# Reading a minibinder against an ASCH domain

The surface this binder covers belongs to an ASCH domain protein from Clostridia. It spans an exposed phenylalanine beside a leucine and proline, a cluster of basic side chains, and a helix bearing acidic and greasy groups. The binder is a helical miniprotein of 69 residues.

Target: MLHEMSLFSGPFEQIKSGGKTIEVRLNDSKRQKVHPGDVIRFFKLPERREILLVRVVGRCEFASFAELYATAPPAAFGGTSAEQLLAETYEIYTPEQERQYGALGLQITLLPPA

Starting binder: MSPRERREMRAEIDREVKKVFDRYERRIGGHVSVDLESAFYKEPEREARRVRRRIYAKYGTTEEEYKAQ

Here is the predicted structure of the unmutated complex.
């Protein structure tokens, strides 16, 4: 299955460099369709001309983003500390959304350009 | 519109839209992924649409007219 997602430049470059190996999302209905073995095409915002292809190699669900960020070094998520990652995450998602859907970690590996 | 003007307009759009997205990314810190469906993404997208409209108008056209050619 192929999924398409967009990224701001920071996380995009962190995946491109190989530093960020875990993608973090709210586990909403759209993300619940992403499974191990699937491919994600990431587009670099805003131009969406540069892309990355990754394979999903693992999937883990958590009740909270705090639990998710405790599972690996901050660099694996593309960040510098769990505290900073959590603060940034709550700029995007509300605690209510977190309670309703939960947090999703997708382990990813870069694929060669198509 | 001349080929030169088309290139200049596209470059200006790319430059000014990038400034919008860079500002919003800096506001959150620049490390986490943002869903296109999230409320946070809607603001930079709305602002970028306004920027594109302004620049098309600056060059004497609209998105609709430009794309119809």
């Amino acid at each position: 299955m192929l999924h398409e997602m967009s990224l701001f430049s920071g996380p995009f470059e962190q995946i491109k460099s190989g530093g960020k190996t875990i993608e973090v999302r709210l586990n909403d209905s759209k993300r619940q369709k992403v499974h191990p073995g699937d491919v994600i095409r990431f587009f670099k915002l805003p131009e969406r001309r540069e892309i990355l292809l990754v394979r999903v190699v693992g999937r883990c669900e958590f009740a909270s983003f705090a639990e998710l960020y405790a599972t690996a070094p901050p660099a694996a998520f593309g960040g510098t500390s769990a505290e900073q990652l959590l603060a940034e995450t709550y700029e995007i998602y509300t605690p209510e959304q977190e309670r309703q859907y939960g947090a999703l970690g997708l382990q990813i590996t870069l694929l060669p350009p198509a | 519109m001349s080929p030169r003007e088309r290139r200049e307009m596209r470059a200006e759009i790319d430059r000014e839209v990038k400034k919008v997205f860079d500002r919003y990314e800096r506001r959150i810190g620049g490390h986490v992924s943002v869903d296109l469906e999230s409320a946070f993404y809607k603001e930079p997208e709305r602002e970028a649409r306004r920027v594109r409209r302004r620049i098309y108008a600056k060059y004497g056209t609209t998105e609709e007219e430009y794309k119809a050619q």

Every structure and binding verdict here comes from prediction, not measurement. Changes always name binder residues, and each variant is compared with the template, the best design so far.

## The first helix and the loop beyond it

Problem. Binder D14 pairs with target R49, E25 touches target F8 and hydrogen-bonds to S9 and G10, and G30 grazes target G10, P11 and E88. Is the D14Y, E25S, G30T variant a weaker or stronger predicted partner?

Solution. Much weaker, it appears, with no reliable placement on the target. Losing a salt bridge, shortening a hydrogen-bonding side chain or stiffening the loop could each contribute.

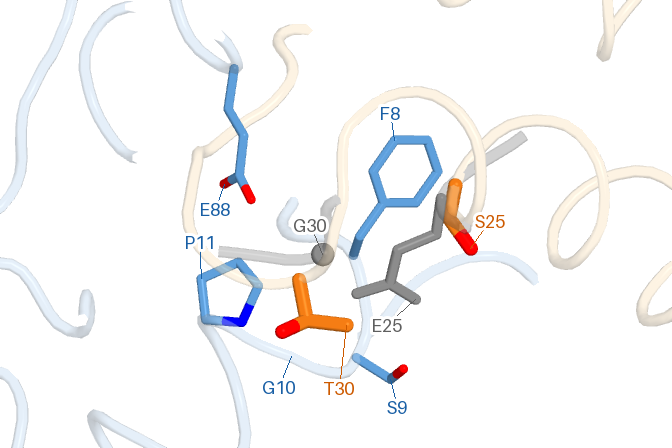
E25S and G30T near target F8, S9, G10 and E88, with old side chains gray, new ones orange and target residues blue. Here and below, any dashes link polar atoms that lie close in one sampled model; only those that persist from model to model count as bonds in the text.

Problem. Binder F21 rests against target F8, L45 and P46, I28 meets target E91, and R50 has no lasting contact. How does predicted binding shift, if at all, with F21Y, I28T and R50E?

Solution. It shifts downward. Y21 keeps the same neighbours, T28 moves to target I92, and E50 stays clear. The contacts single out no cause.

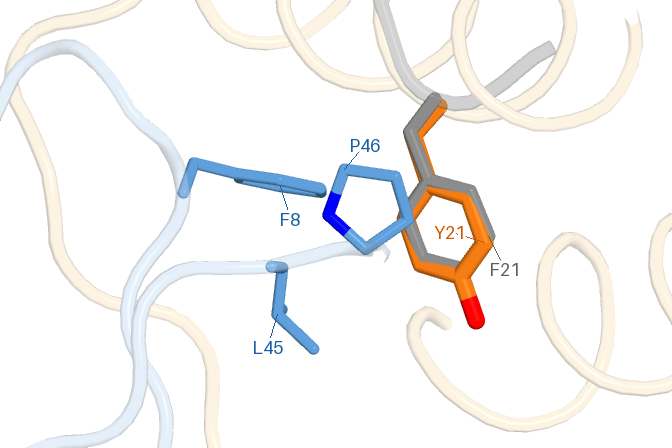
F21Y beside target F8, L45 and P46.

Problem. Binder E25 bonds to target S9 and G10, G29 skims target E88, and E37 pairs with target K30 and R31. Are E25D, G29D and E37D together favourable or unfavourable for predicted binding?

Solution. Very unfavourable, and no dependable complex emerges. Aspartate keeps the charge at 25 but may lack the reach, while D29 could bring acid close to target E88.

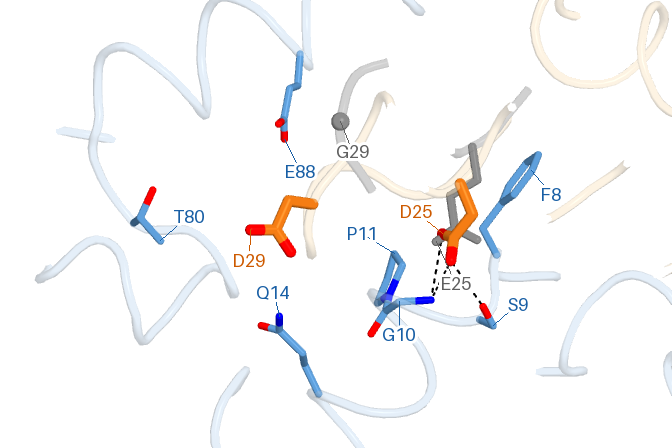
E25D and G29D near target S9, G10 and E88.

Problem. Binder F21 covers the target's F8 patch, while H31 touches target G79 and hydrogen-bonds to E88. Is the F21Y, H31Y variant a stronger or weaker predicted binder than the template?

Solution. Much weaker. Y21 retains its contacts, and Y31 lies against target G78, G79, Q84 and E88 without the hydrogen bonds. That suggests this site needs more than a covering ring.

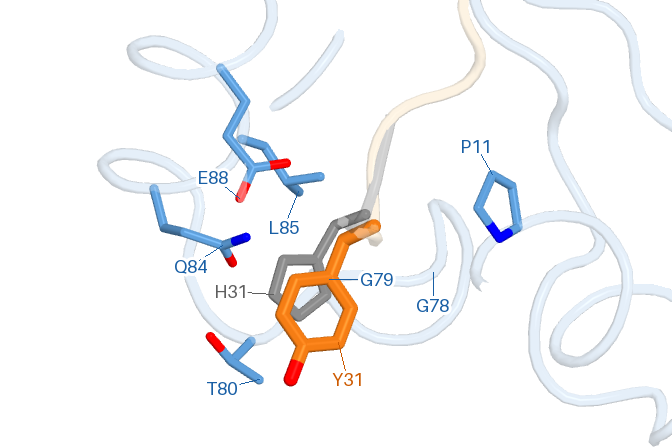
H31Y among target G78, G79, Q84 and E88.

## The loop and its flanking helices

Problem. Binder L36 leans on target S6, and S38 brushes target I92. Do L36K and S38A make a weaker or stronger predicted partner?

Solution. Weaker, it appears. K36 sits near target R48, A38 has no steady contact, and binder E37 loses target R31. Repulsion between lysine and arginine is a plausible cost.

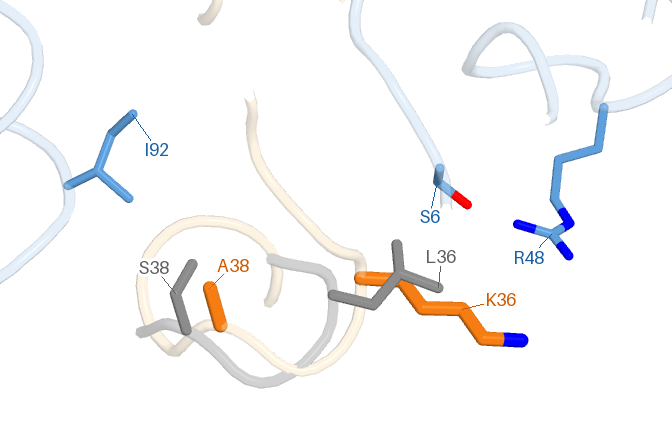
L36K and S38A with target S6, R48 and I92.

Problem. Binder F21 covers the F8 patch, H31 bonds to target E88, and Y41 touches target L45 and bonds to R48. Which way does predicted binding move with F21H, H31E and Y41F?

Solution. Upward, and this becomes the template. H21 keeps the patch, while F41 gives up the R48 bond but reaches target F8. E31 hydrogen-bonds to target T80's side chain and backbone and keeps the backbone bond to E88. Those bonds may outweigh repulsion from E88, though no change is tested alone.

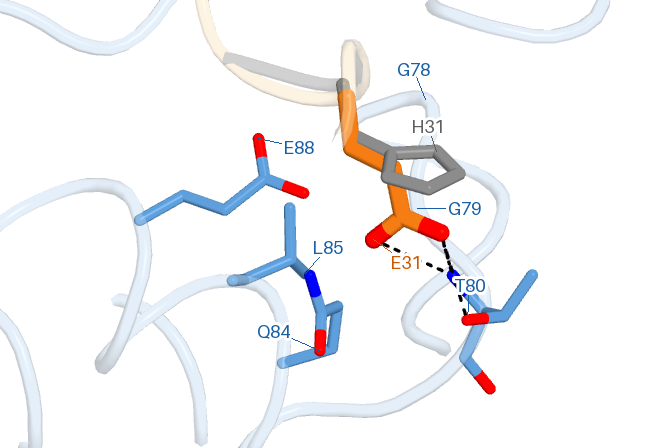
H31E beside target G79, T80, Q84 and E88.

Problem. Binder D14 pairs with target R49, L36 touches target S6, and E37 pairs with target K30. Are D14E, L36E and E37D favourable for predicted binding?

Solution. Favourable, so all are carried forward. E14 and D37 preserve their salt bridges, and E36 adds bridges to target R25, K30 and R31. Matching this basic cluster with another acid is a likely benefit.

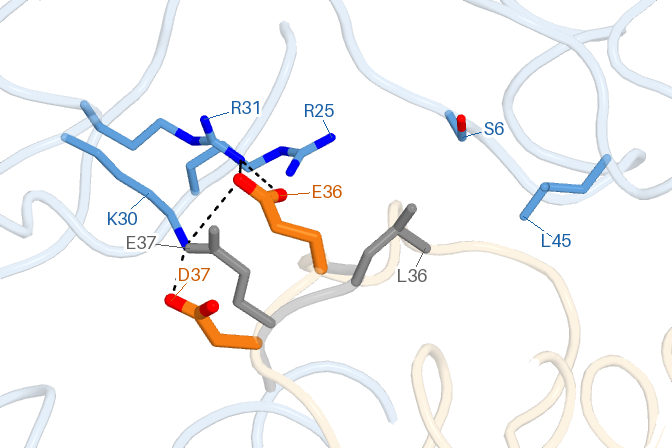
L36E and E37D with target R25, K30 and R31.

Problem. Binder G30 bonds through its backbone to target E88, E31 to target T80, and S33 to target E23. Is G30A, E31F, S33N predicted to bind more strongly or weakly than the template?

Solution. Far more weakly, with no trustworthy docked arrangement. Phenylalanine cannot make glutamate's side-chain hydrogen bonds, and the other changes may disturb the loop's fit.

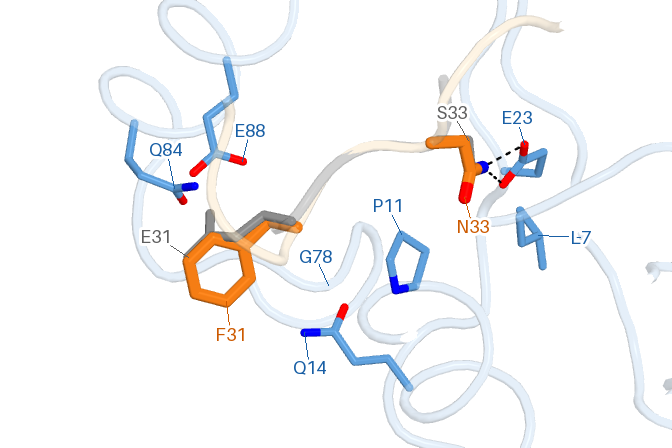
E31F and S33N near target E23, Q84 and E88.

Problem. Binder H21 touches target F8 and P46, while Y56 and E63 have no regular partners. Is H21Y, Y56R, E63D a weaker or stronger predicted partner?

Solution. Apparently neither, and the template stands. Y21 also reaches target L45, while R56 and D63 stay off the target. Tyrosine seems acceptable at 21, hinting that its companions caused the earlier losses, although the template differs.

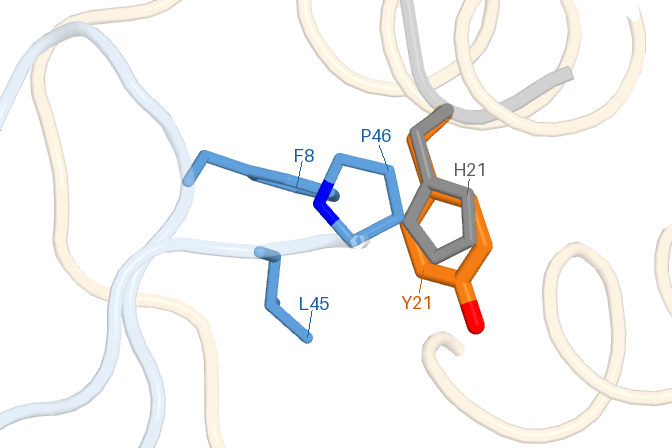
H21Y against target F8, L45 and P46.

Problem. Binder V32 nestles against target L85, E88 and I92, D35 pairs with target R25, K30 and R31, and E45 with target R48. How does predicted binding shift with V32W, D35Y and E45Y?

Solution. Sharply downward, without a credible binding position. Salt-bridging acids disappear, and tryptophan may be too large for valine's niche.

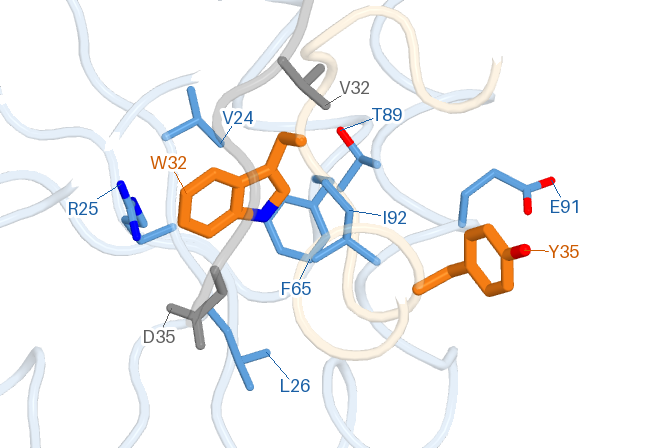
V32W and D35Y, laid onto the template's pose, near target R25, T89 and I92.

## Along the first helix and back to the loop

Problem. Binder E14 pairs with target R49, and E25 bonds to the backbone of target S9 and G10. Are E14V and E25G favourable or unfavourable for predicted binding?

Solution. Strongly unfavourable, with no convincing placement. Neither replacement can make those side-chain interactions, and glycine may also loosen the helix.

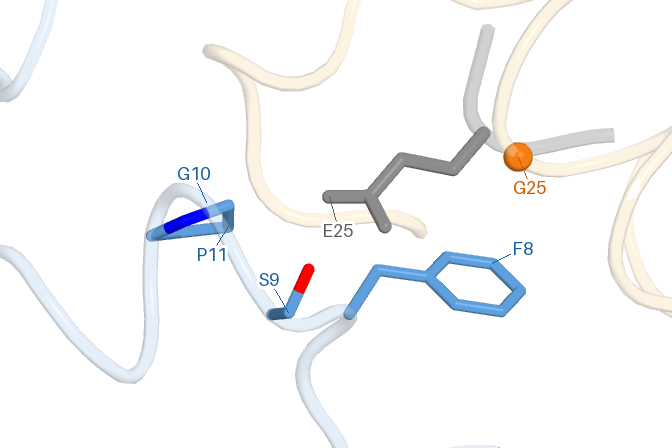
E25G beside target F8, S9, G10 and P11.

Problem. Binder A11 has no persistent contact, and Y24 only grazes target F8. Is A11R, Y24H a stronger or weaker predicted binder?

Solution. Much weaker. Neither new residue engages the target, yet binder I28 and V34 lose target I92, and D35 loses target K30. The effect may be indirect, through the binder's own packing.

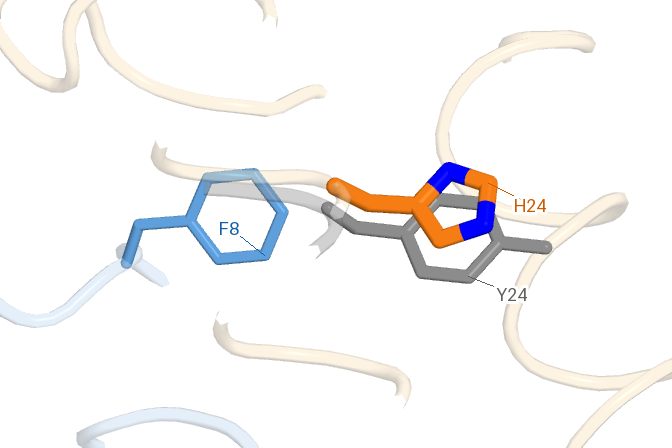
Y24H near target F8.

Problem. Binder E31 bonds to target T80, E36 pairs with the basic cluster, and D37 with target K30. Do E31H, E36Q and D37H give a weaker or stronger predicted partner?

Solution. Considerably weaker, it appears. H31 bonds to target Q84 and E88 instead of T80, Q36 bonds to target S6, and H37 scarcely reaches K30. The new hydrogen bonds seem poor compensation for the lost acids.

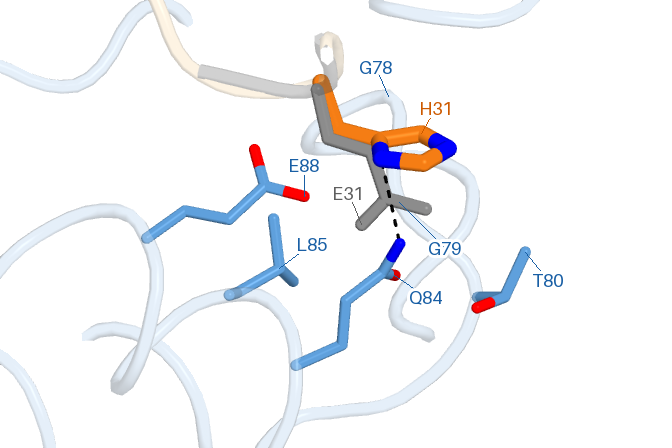
E31H among target G79, T80, Q84 and E88.

Problem. Binder E14 pairs with target R49, E36 with the basic cluster, and F41 touches target S6 and L45. What happens to predicted binding with E14A, E36K and F41W?

Solution. It drops steeply, and the binder changes position. A14 skims target P46 and E47, K36 finds no partner, and W41 meets target F8 and L45. Lysine at 36 again accompanies a loss, consistent with a site that prefers acid.

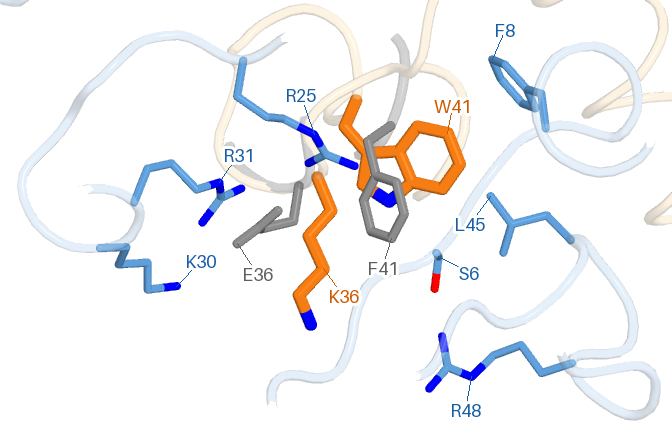
F41W and E36K with target F8, L45 and the basic cluster R25, K30 and R31.

## Around the target's F8 and the basic cluster

Problem. Binder Y24 brushes target F8, and V51 makes no sustained contact. Are Y24H and V51T favourable or unfavourable for predicted binding?

Solution. Very unfavourable. Neither new side chain holds the target, and the I28 contact with target I92 and D35 bridge to target K30 vanish again. Suspicion falls on Y24H, shared by both variants.

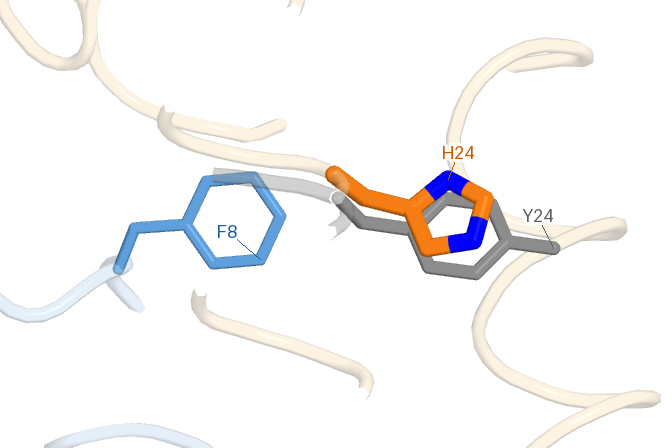
Y24H with target F8.

Problem. Binder P44 lightly touches target F8, and V51 has no steady partner. Is P44V, V51T a stronger or weaker predicted binder than the template?

Solution. Stronger, and it becomes the template. V44 still only grazes F8 and T51 stays clear, but binder K18 gains target P46, while V34 and D35 gain hydrogen bonds to target R25 and Y93. Replacing proline may let the second helix settle differently. V51T is evidently tolerable here, further implicating Y24H.

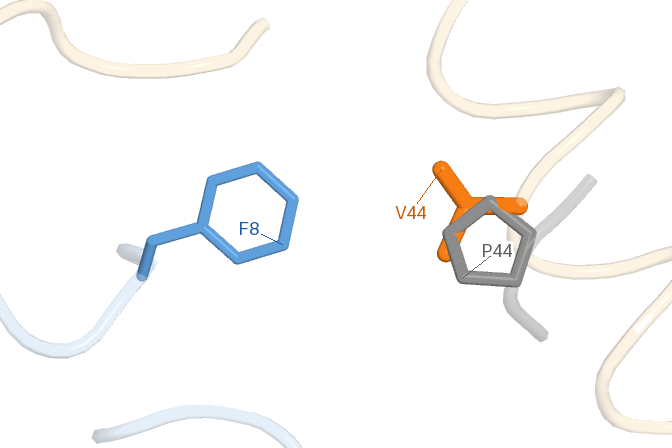
P44V near target F8.

Problem. Binder K18 rests on target P46, D35 engages target R25, R31 and Y93, and D37 pairs with target K30. Is K18W, D35Y, D37Y a weaker or stronger predicted partner?

Solution. Far weaker, it appears, and no reliable complex forms. Bulky neutral rings probably cannot stand in for acids facing the basic cluster.

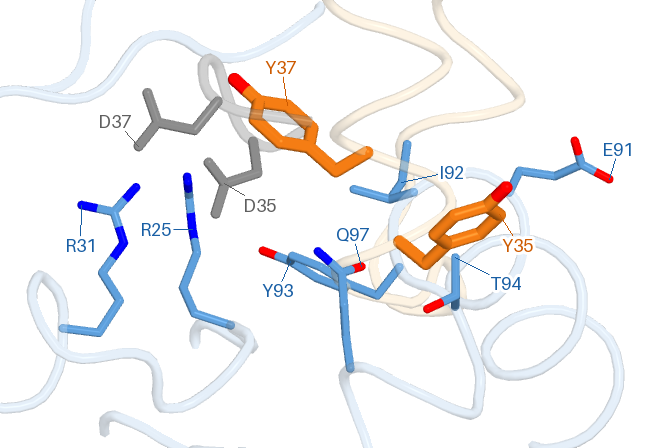
D37Y and D35Y, laid onto the template's pose, near target R25, R31 and Y93.

Problem. Binder H21 covers target F8, L45 and P46, and E25 bonds to target G10's backbone. How does predicted binding shift with H21Q and E25K?

Solution. Far downward. Q21 loses L45, and K25 still touches F8 but bonds to target S9 instead. Every replacement of E25 accompanies a large loss, suggesting that both length and charge matter, though none comes alone.

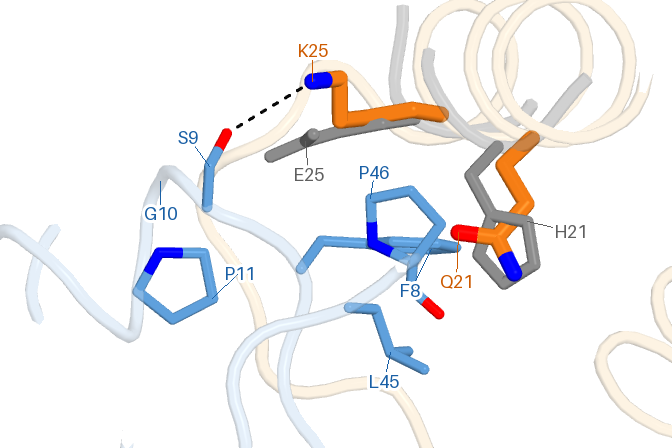
H21Q and E25K with target F8, S9, G10, L45 and P46.

Problem. Binder H21 covers the F8 patch, and F40 lies against target F8 and I92. Are H21F and F40A favourable or unfavourable for predicted binding?

Solution. Markedly unfavourable. F21 keeps F8 and P46, but A40 has no steady contact, and binder V34 loses target I92. Since phenylalanine occupies 21 in the starting design, removing the ring at 40 seems the likelier cause.

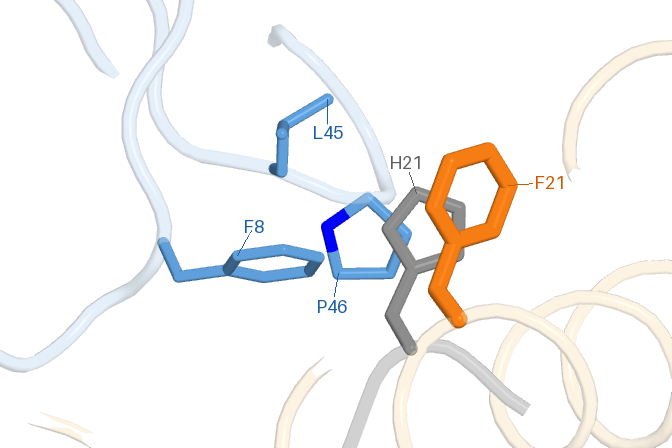
H21F beside target F8, L45 and P46.

## What this target asks of a binder

The best design carries D14E, F21H, H31E, L36E, E37D, Y41F, P44V and V51T, and is predicted to bind far better than the start.

Final binder: MSPRERREMRAEIEREVKKVHDRYERRIGGEVSVDEDSAFFKEVEREARRTRRRIYAKYGTTEEEYKAQ

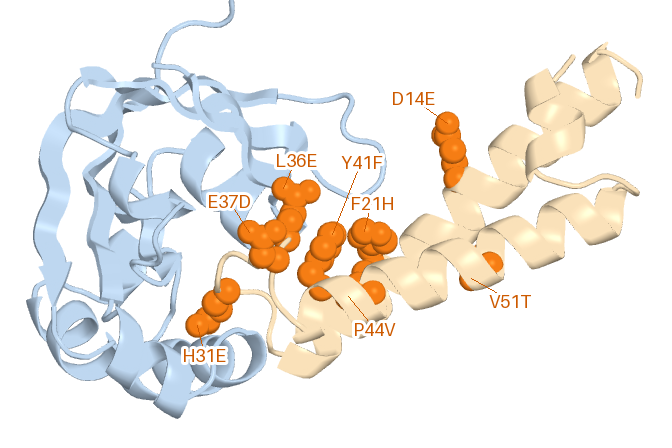
The final complex, with the target pale blue, the binder pale orange and side chains that differ from the start as orange spheres.

The predictions favor rings at binder 21, 40 and 41 over the target's F8, L45 and P46 patch, with histidine or tyrosine both workable at 21. Compact valines at binder 32 and 34 meet target L85 and I92, and tyrosine at 24 seems valuable despite its slight contact.

They also favor glutamates at binder 25 and 31, bonding to target G10 and T80, and acids at 14 and 35 to 37. In the final model, E14 pairs with target R49, D35 with R25 and R31, E36 now with R48, and D37 with K30.

The changes to avoid, judging from variants that always combine several, are replacing E25, putting lysine at 36 or bulky rings at 31, 32, 35 or 37, swapping Y24 for histidine, and stripping the ring from 40.